User: The target is a DUF4176 domain-containing protein from Listeria: MLLSVGSVVYLNEGRVKIVIMTRYPLVEAENKKMYFDYMGSKFPEGLDPKQTIYFNEENIDSVVFEGYQDEEEKRYQVVLQELVKNSEYEKGAVSSILRT

The starting binder is a nanobody: QVQLQESGGGLVQAGGSLRLSCAASGFVSRIDAMGWYRQAPGKEREFVAAIRKDGITYYADSVKGRFTISRDNAKNTVYLQMNSLKPEDTAVYYCAASSTTKDYLRIYWGQGTQVTVSS

The two are predicted to dock like this:
């Protein structure tokens, strides 16, 4: 089950705070399409059309706030689960470790 | 932060050529790839070409053999040489730069430059 739109999380050992905007975003890079769990924007600045930030559940350090959820969101979670399960695209991976 | 500035778009007849440029400024040291995407009216944004920091290039099937991407690392600038242009190449072309740092992928986007290919 993915976090709802408007959820706020920390990434990068608590250094980057992100508000979730999209679940199951598709990204085309290096001539192949892939999906991620989330696309988000920096909190508190919000949406910036000049930059997009993609990450997966395993990249989340902590959840600060879980966004609004209602019956419509619960039904959409079923759709999201099926999209991920039946995805024709490879899941994108983001390395969380830099060799230092 | 990174800012991207495209230039070189315009109107050209089919069979002609254009060269797009994109200069990156700001905190450019973490950019690991730069490239071009395009969006025609009523269509989704699509990948065109990319070049990695190590020089490896990628092209969409629809542009292979006609388009060439190159990079001047000293100037943090990428170029897209577009030859043998067709009306279906008409689109807004967006420069993009990617940075894979920390626990996420960040993509920076330019404002876009219009390319129009007349028949």
């Amino acid at each position: 089950m993915l976090l709802s739109v408007g959820s706020v999380v920390y990434l990068n050992e608590g250094r980057v705070k992100i508000v979730i905007m999209t679940r199951y975003p598709l990204v085309e890079a290096e001539n192949k399409k892939m999906y991620f769990d989330y696309m988000g924007s920096k909190f508190p600045e919000g949406l910036d059309p000049k930059q997009t930030i993609y990450f997966n559940e395993e990249n989340i350090d902590s959840v600060v706030f879980e966004g609004y959820q209602d019956e419509e969101e619960k039904r959409y979670q079923v759709v999201l689960q099926e999209l991920v399960k039946n995805s024709e695209y490879e899941k994108g991976a983001v390395s969380s470790i830099l060799r230092t | 932060q990174v800012q991207l500035q495209e230039s070189g778009g315009g109107l050209v007849q089919a069979g002609g050529s254009l060269r797009l440029s994109c200069a990156a400024s700001g905190f450019v040291s973490r950019i690991d790839a730069m490239g071009w995407y395009r969006q025609a009216p009523g269509k989704e944004r699509e990948f065109v070409a990319a070049i990695r920091k190590d020089g490896i290039t990628y092209y969409a099937d629809s542009v292979k053999g006609r388009f060439t991407i190159s990079r001047d690392n000293a100037k943090n600038t990428v170029y897209l040489q577009m030859n043998s242009l067709k009306p279906e190449d008409t689109a807004v072309y967006y420069c993009a730069a990617s940075s894979t740092t920390k626990d996420y992928l960040r993509i920076y986007w330019g404002q876009g430059t219009q390319v129009t290919v007349s028949s």

How does it sit on the target?

Advisor: The complexes described here are modelled, and every outcome is a prediction drawn from them, not a measurement. Numbering is sequential along each chain, not by an antibody scheme.

CDR3 runs along a target strand, with binder Leu105, Ile107 and framework Trp109 forming backbone hydrogen bonds to target Tyr54, Thr52 and Lys50. Binder Tyr37, Phe47, Tyr58 and Tyr59 meet a second patch, made of target Glu28, Glu30 and Asn31.

User: What does the first trial, Y58R/D103A, do?

Advisor: Binder Tyr58 rests against target Glu30, and binder Asp103 hydrogen-bonds to the backbone of target Asn12. The pair is predicted to destabilize the complex and is dropped. The arginine reaches target Glu30 and Asn31, while alanine loses the hydrogen bond. Either mutation could be responsible.

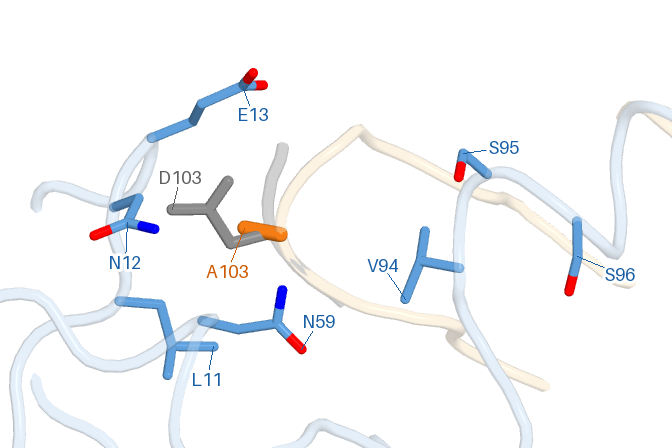
D103A near target Leu11, Asn12 and Glu13, with the old side chain gray, the new one orange and target residues blue. Throughout, dashed lines are the polar contacts of just the one model drawn; the description keeps to bonds found in a majority of the models.

User: And D103S alone?

Advisor: This replaces the same aspartate beside target Asn12. Predicted stability hardly moves, so the starting design stays. Serine keeps the hydrogen bond and touches target Leu11, suggesting that the negative charge is dispensable.

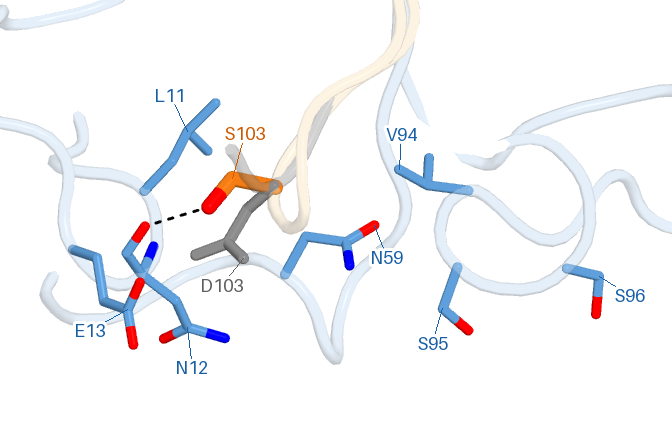
D103S beside target Leu11, Asn12 and Glu13.

User: How does I107T/Y108D fare?

Advisor: Binder Ile107 lies against target Tyr54, and binder Tyr108 against target Gln51. The mutations are predicted to destabilize the complex greatly and are set aside. Threonine keeps the backbone pairing but loses the Tyr54 contact. Aspartate hydrogen-bonds to Gln51, while binder Arg106 stops doing so. Lost nonpolar packing along the strand is a plausible cause.

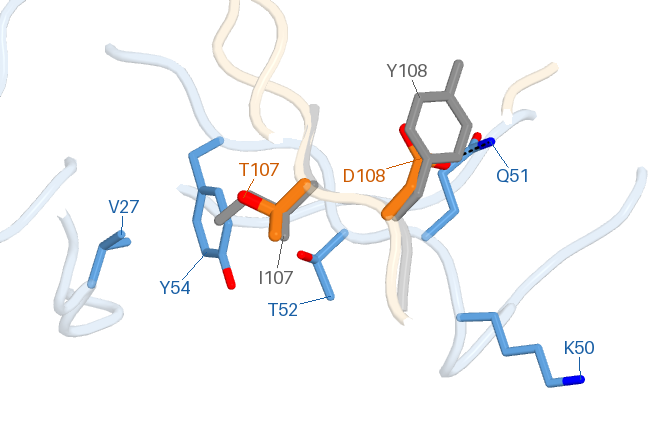
I107T/Y108D with target Gln51, Thr52 and Tyr54.

User: What about D103N?

Advisor: Binder Asp103, bonded to target Asn12, becomes its neutral amide. The complex is predicted to be about as stable, and the starting design remains the best design so far. Asparagine makes the same contacts, again suggesting that a neutral polar group suffices.

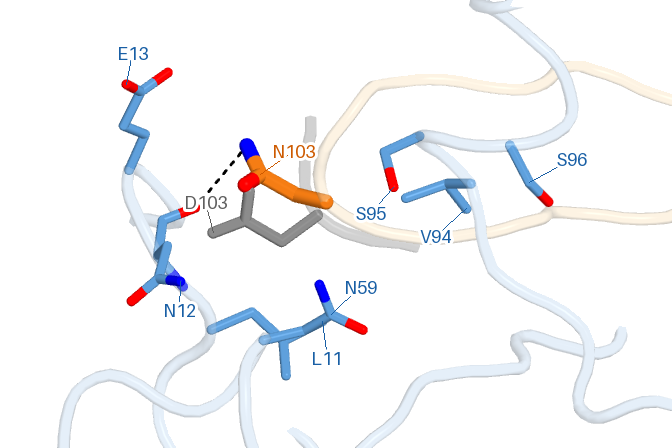
D103N beside target Leu11, Asn12 and Glu13.

User: What happens with T100V/D103S?

Advisor: Binder Thr100 only grazes target Val94 and Leu98, while binder Asp103 bonds to target Asn12. Together the mutations are predicted to stabilize the complex, giving a new best design so far. Valine nestles against target Val94, Ile97 and Leu98, and serine makes only light contacts. Since D103S alone changed little, the gain probably comes from replacing threonine's hydroxyl with a methyl at this hydrophobic patch.

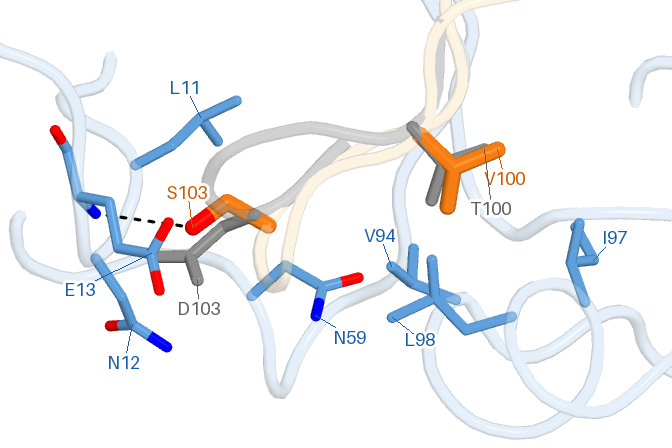
T100V/D103S with target Asn12, Val94, Ile97 and Leu98.

User: What about Y59L/T101F?

Advisor: Binder Tyr59 bonds through its backbone to target Asn31, and binder Thr101 brushes target Val94. Strong destabilization is predicted, so both are dropped. Leucine preserves the backbone bond, and phenylalanine finds no lasting contact. The contacts do not explain so large a loss.

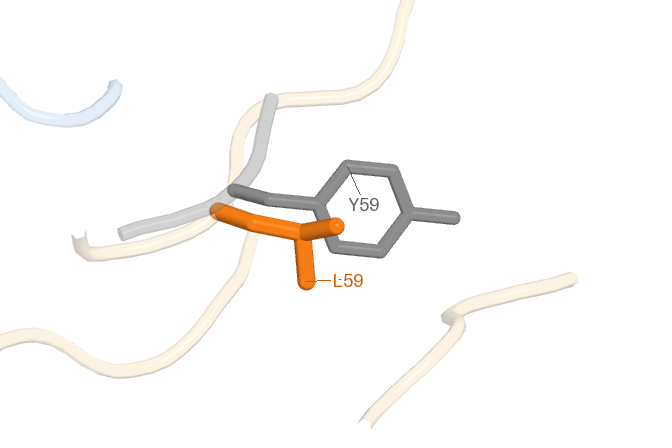
Y59L, with no target residue close enough to be drawn.

User: And S103F/Y104F?

Advisor: Binder Ser103 sits loosely by target Asn12, and binder Tyr104 covers target Leu11 and Ile53. Predicted stability is essentially unchanged, and neither is kept. Binder Phe103 meets target Asn12 and Glu13, while binder Phe104 retains its partners and adds target Val16. The tyrosine hydroxyl appears unnecessary.

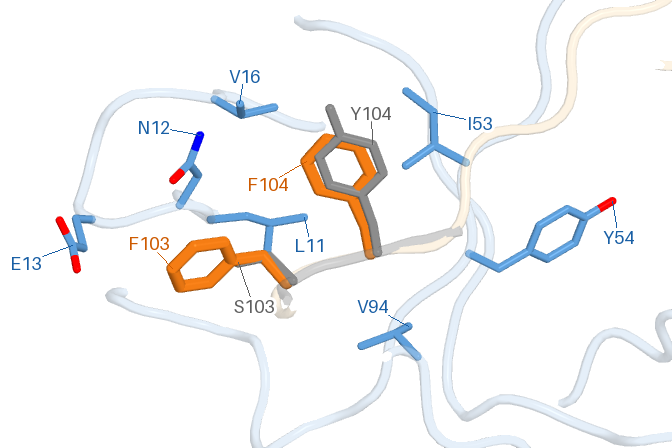
S103F/Y104F with target Leu11, Asn12, Glu13, Val16 and Ile53.

User: What does Y58K/R106A do?

Advisor: Binder Tyr58 contacts target Glu30, while binder Arg106 hydrogen-bonds to target Gln51 and leans on target Ile53. The pair is predicted to destabilize the complex and is not kept. Lysine forms a salt bridge with Glu30, but alanine gives up both arginine contacts, and binder Phe47 loses its backbone bond to target Glu28. Those losses may outweigh the new charge pair.

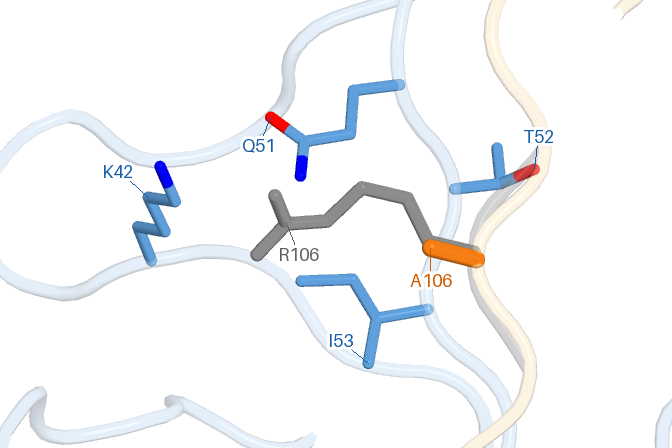
R106A with target Lys42, Gln51, Thr52 and Ile53.

User: How about S99E/Y104L?

Advisor: Binder Ser99 has no persistent target partner, and binder Tyr104 lies on target Leu11 and Ile53. This combination is predicted to stabilize the complex and is carried forward. Leucine holds the same hydrophobic partners, glutamate stays unengaged, and binder Arg52 now touches target Arg99 despite their like charges. These contacts offer no clear explanation.

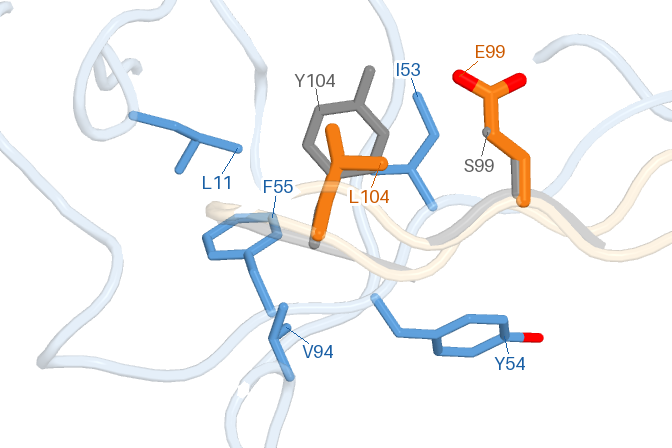
S99E/Y104L with target Leu11, Ile53 and Phe55.

User: What comes of S98L?

Advisor: Binder Ser98 makes no consistent contact with the target. Leucine there is predicted to stabilize the complex, making this the best design so far. It reaches the target's own Leu98, as does binder Arg52, which also bonds to the backbone of target Arg99. The larger nonpolar side chain probably extends coverage of the patch already met by binder Val100.

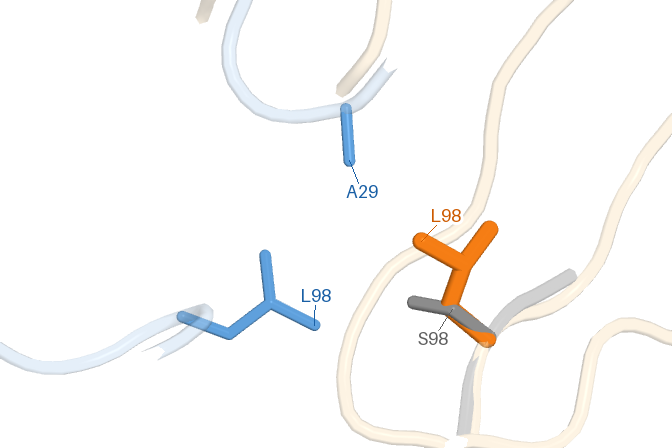
S98L with target Ala29 and Leu98.

User: And I107F?

Advisor: Binder Ile107 touches target Tyr54 and pairs with the backbone of target Thr52. No real change in stability is predicted, so isoleucine stays. Phenylalanine keeps both contacts and adds target Val27, but binder Leu105 trades packing against target Tyr54 for target Ile97. Gains and losses may cancel.

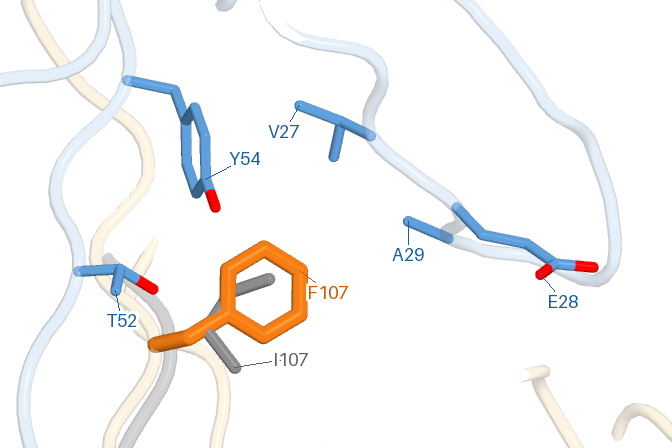
I107F with target Val27, Thr52 and Tyr54.

User: What about K102F/S103Y?

Advisor: In the best design so far, binder Lys102 forms a salt bridge with target Glu13, and binder Ser103 bonds to target Asn12. The prediction comes out about level, and the pair is left behind. Both rings touch Asn12, and the tyrosine also reaches target Leu11 and Val16. New packing may compensate for the lost polar interactions.

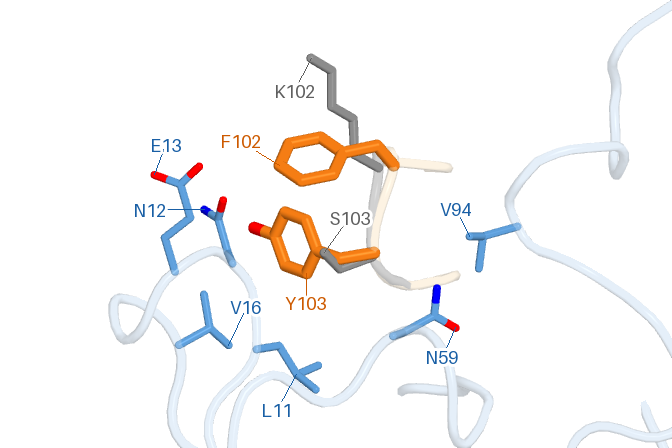
K102F/S103Y with target Leu11, Asn12, Glu13 and Val16.

User: How does L105F/R106L compare?

Advisor: Binder Leu105 sits against target Phe36 and Tyr54, and binder Arg106 bonds to target Gln51. The complex is expected to be similarly stable, so neither mutation is adopted. Phenylalanine adds target Val27, Ala29 and Ile97, while leucine touches Gln51 without a hydrogen bond. Broader packing may merely offset that loss.

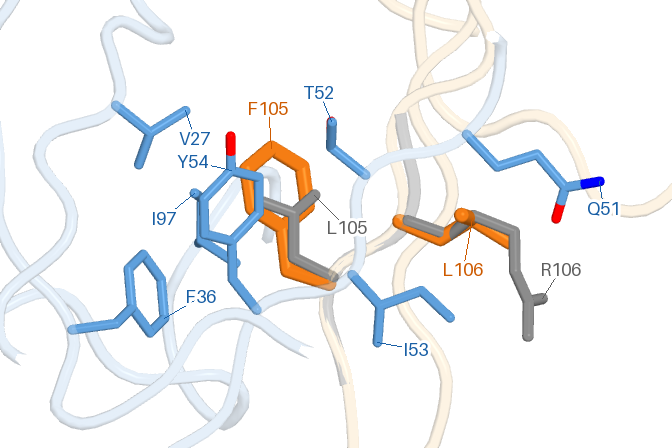
L105F/R106L with target Val27, Phe36, Gln51, Tyr54 and Ile97.

User: What happens with Y59D/L98N?

Advisor: Binder Tyr59 makes its backbone bond to target Asn31, and binder Leu98 meets target Leu98. These mutations are predicted to destabilize the complex and are discarded. Aspartate keeps the bond, but asparagine only skims target Ala29, and binder Ala33 and Arg52 also lose target Leu98. Uncovering that leucine is a likely cost, though Y59D may contribute.

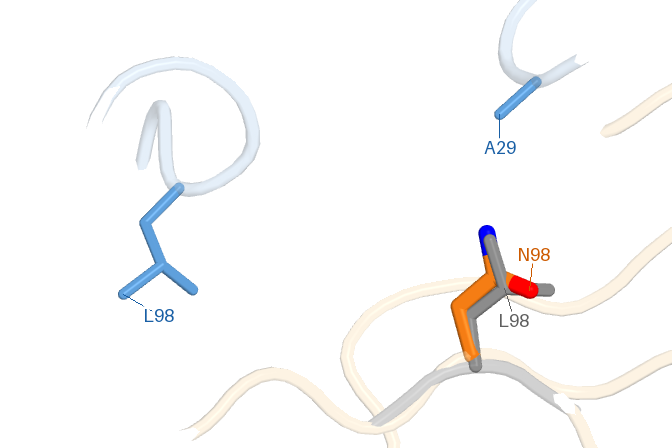
L98N with target Ala29 and Leu98.

User: And L104Y?

Advisor: Binder Leu104 contacts target Leu11 and Ile53. Restoring tyrosine leaves predicted stability much the same, so leucine remains. Tyrosine covers the same residues, although binder Lys102 loses its salt bridge. Either side chain seems to fit, hinting that S99E mattered in the earlier pair, though it was never isolated.

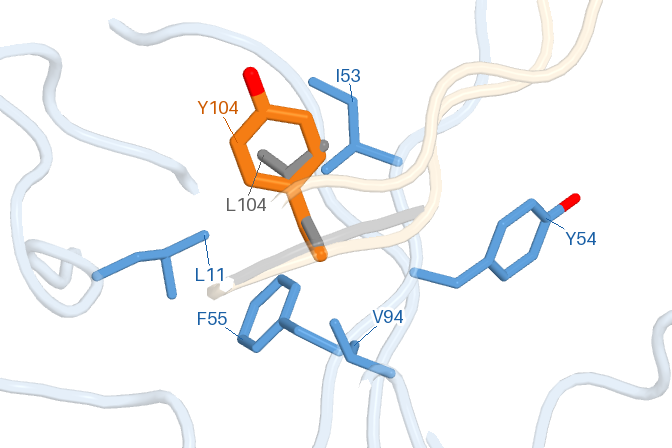
L104Y with target Leu11, Ile53 and Phe55.

User: What does L98D/T101I do?

Advisor: Binder Leu98 rests on target Leu98, and binder Thr101 lightly touches target Val94. The pair is predicted to destabilize the complex severely, so the best design so far stands. The binder cannot be placed reliably, so its new contacts are unknown. A charge beside a hydrophobic patch could be costly, but so could losing the threonine.

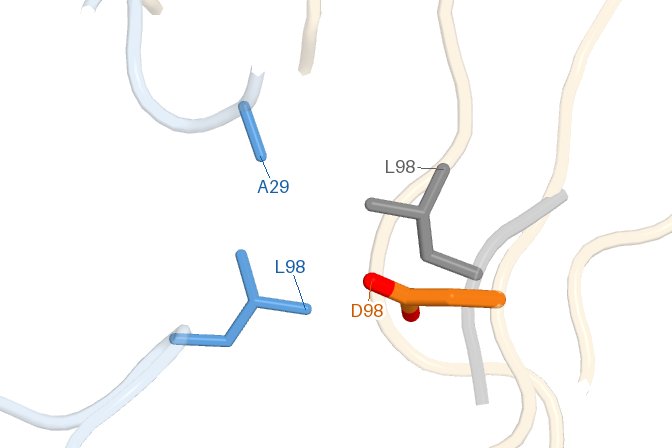
L98D, laid onto the earlier design's pose, with target Ala29 and Leu98.

User: Which design is best overall?

Advisor: The one carrying S98L/S99E/T100V/D103S/Y104L, predicted to form a far more stable complex than the start: QVQLQESGGGLVQAGGSLRLSCAASGFVSRIDAMGWYRQAPGKEREFVAAIRKDGITYYADSVKGRFTISRDNAKNTVYLQMNSLKPEDTAVYYCAALEVTKSLLRIYWGQGTQVTVSS

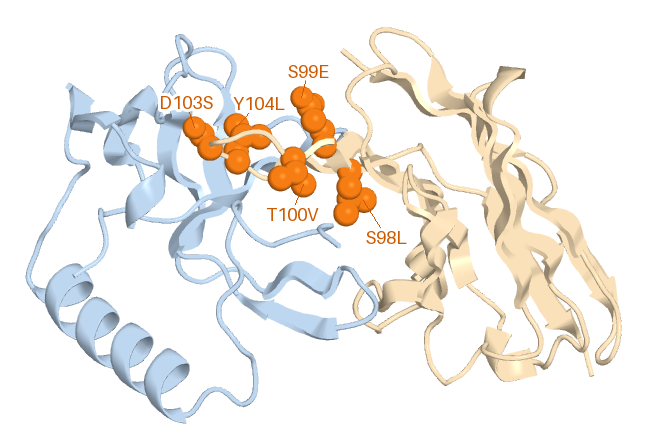
The final complex, with the target pale blue, the binder pale orange and side chains that differ from the start as orange spheres.

User: What does this target want from a binder?

Advisor: The predictions favor nonpolar side chains at binder positions 98 and 100, here leucine and valine, against the patch of target Val94, Ile97 and Leu98. These build on backbone pairing by binder residues 105, 107 and 109, and on framework and CDR2 contacts with target Glu28, Glu30 and Asn31. Binder positions 104, 105 and 107 suit sizeable aliphatic or aromatic groups, with no evident reward for extra bulk, while 103 accepts small polar or aromatic residues.

The predictions argue against polar or charged replacements at binder position 98, and against stripping side-chain packing from 106 to 108. Replacing binder Tyr58, Tyr59 or Thr101 also accompanies losses. All these warnings come from paired mutations, so individual blame remains uncertain.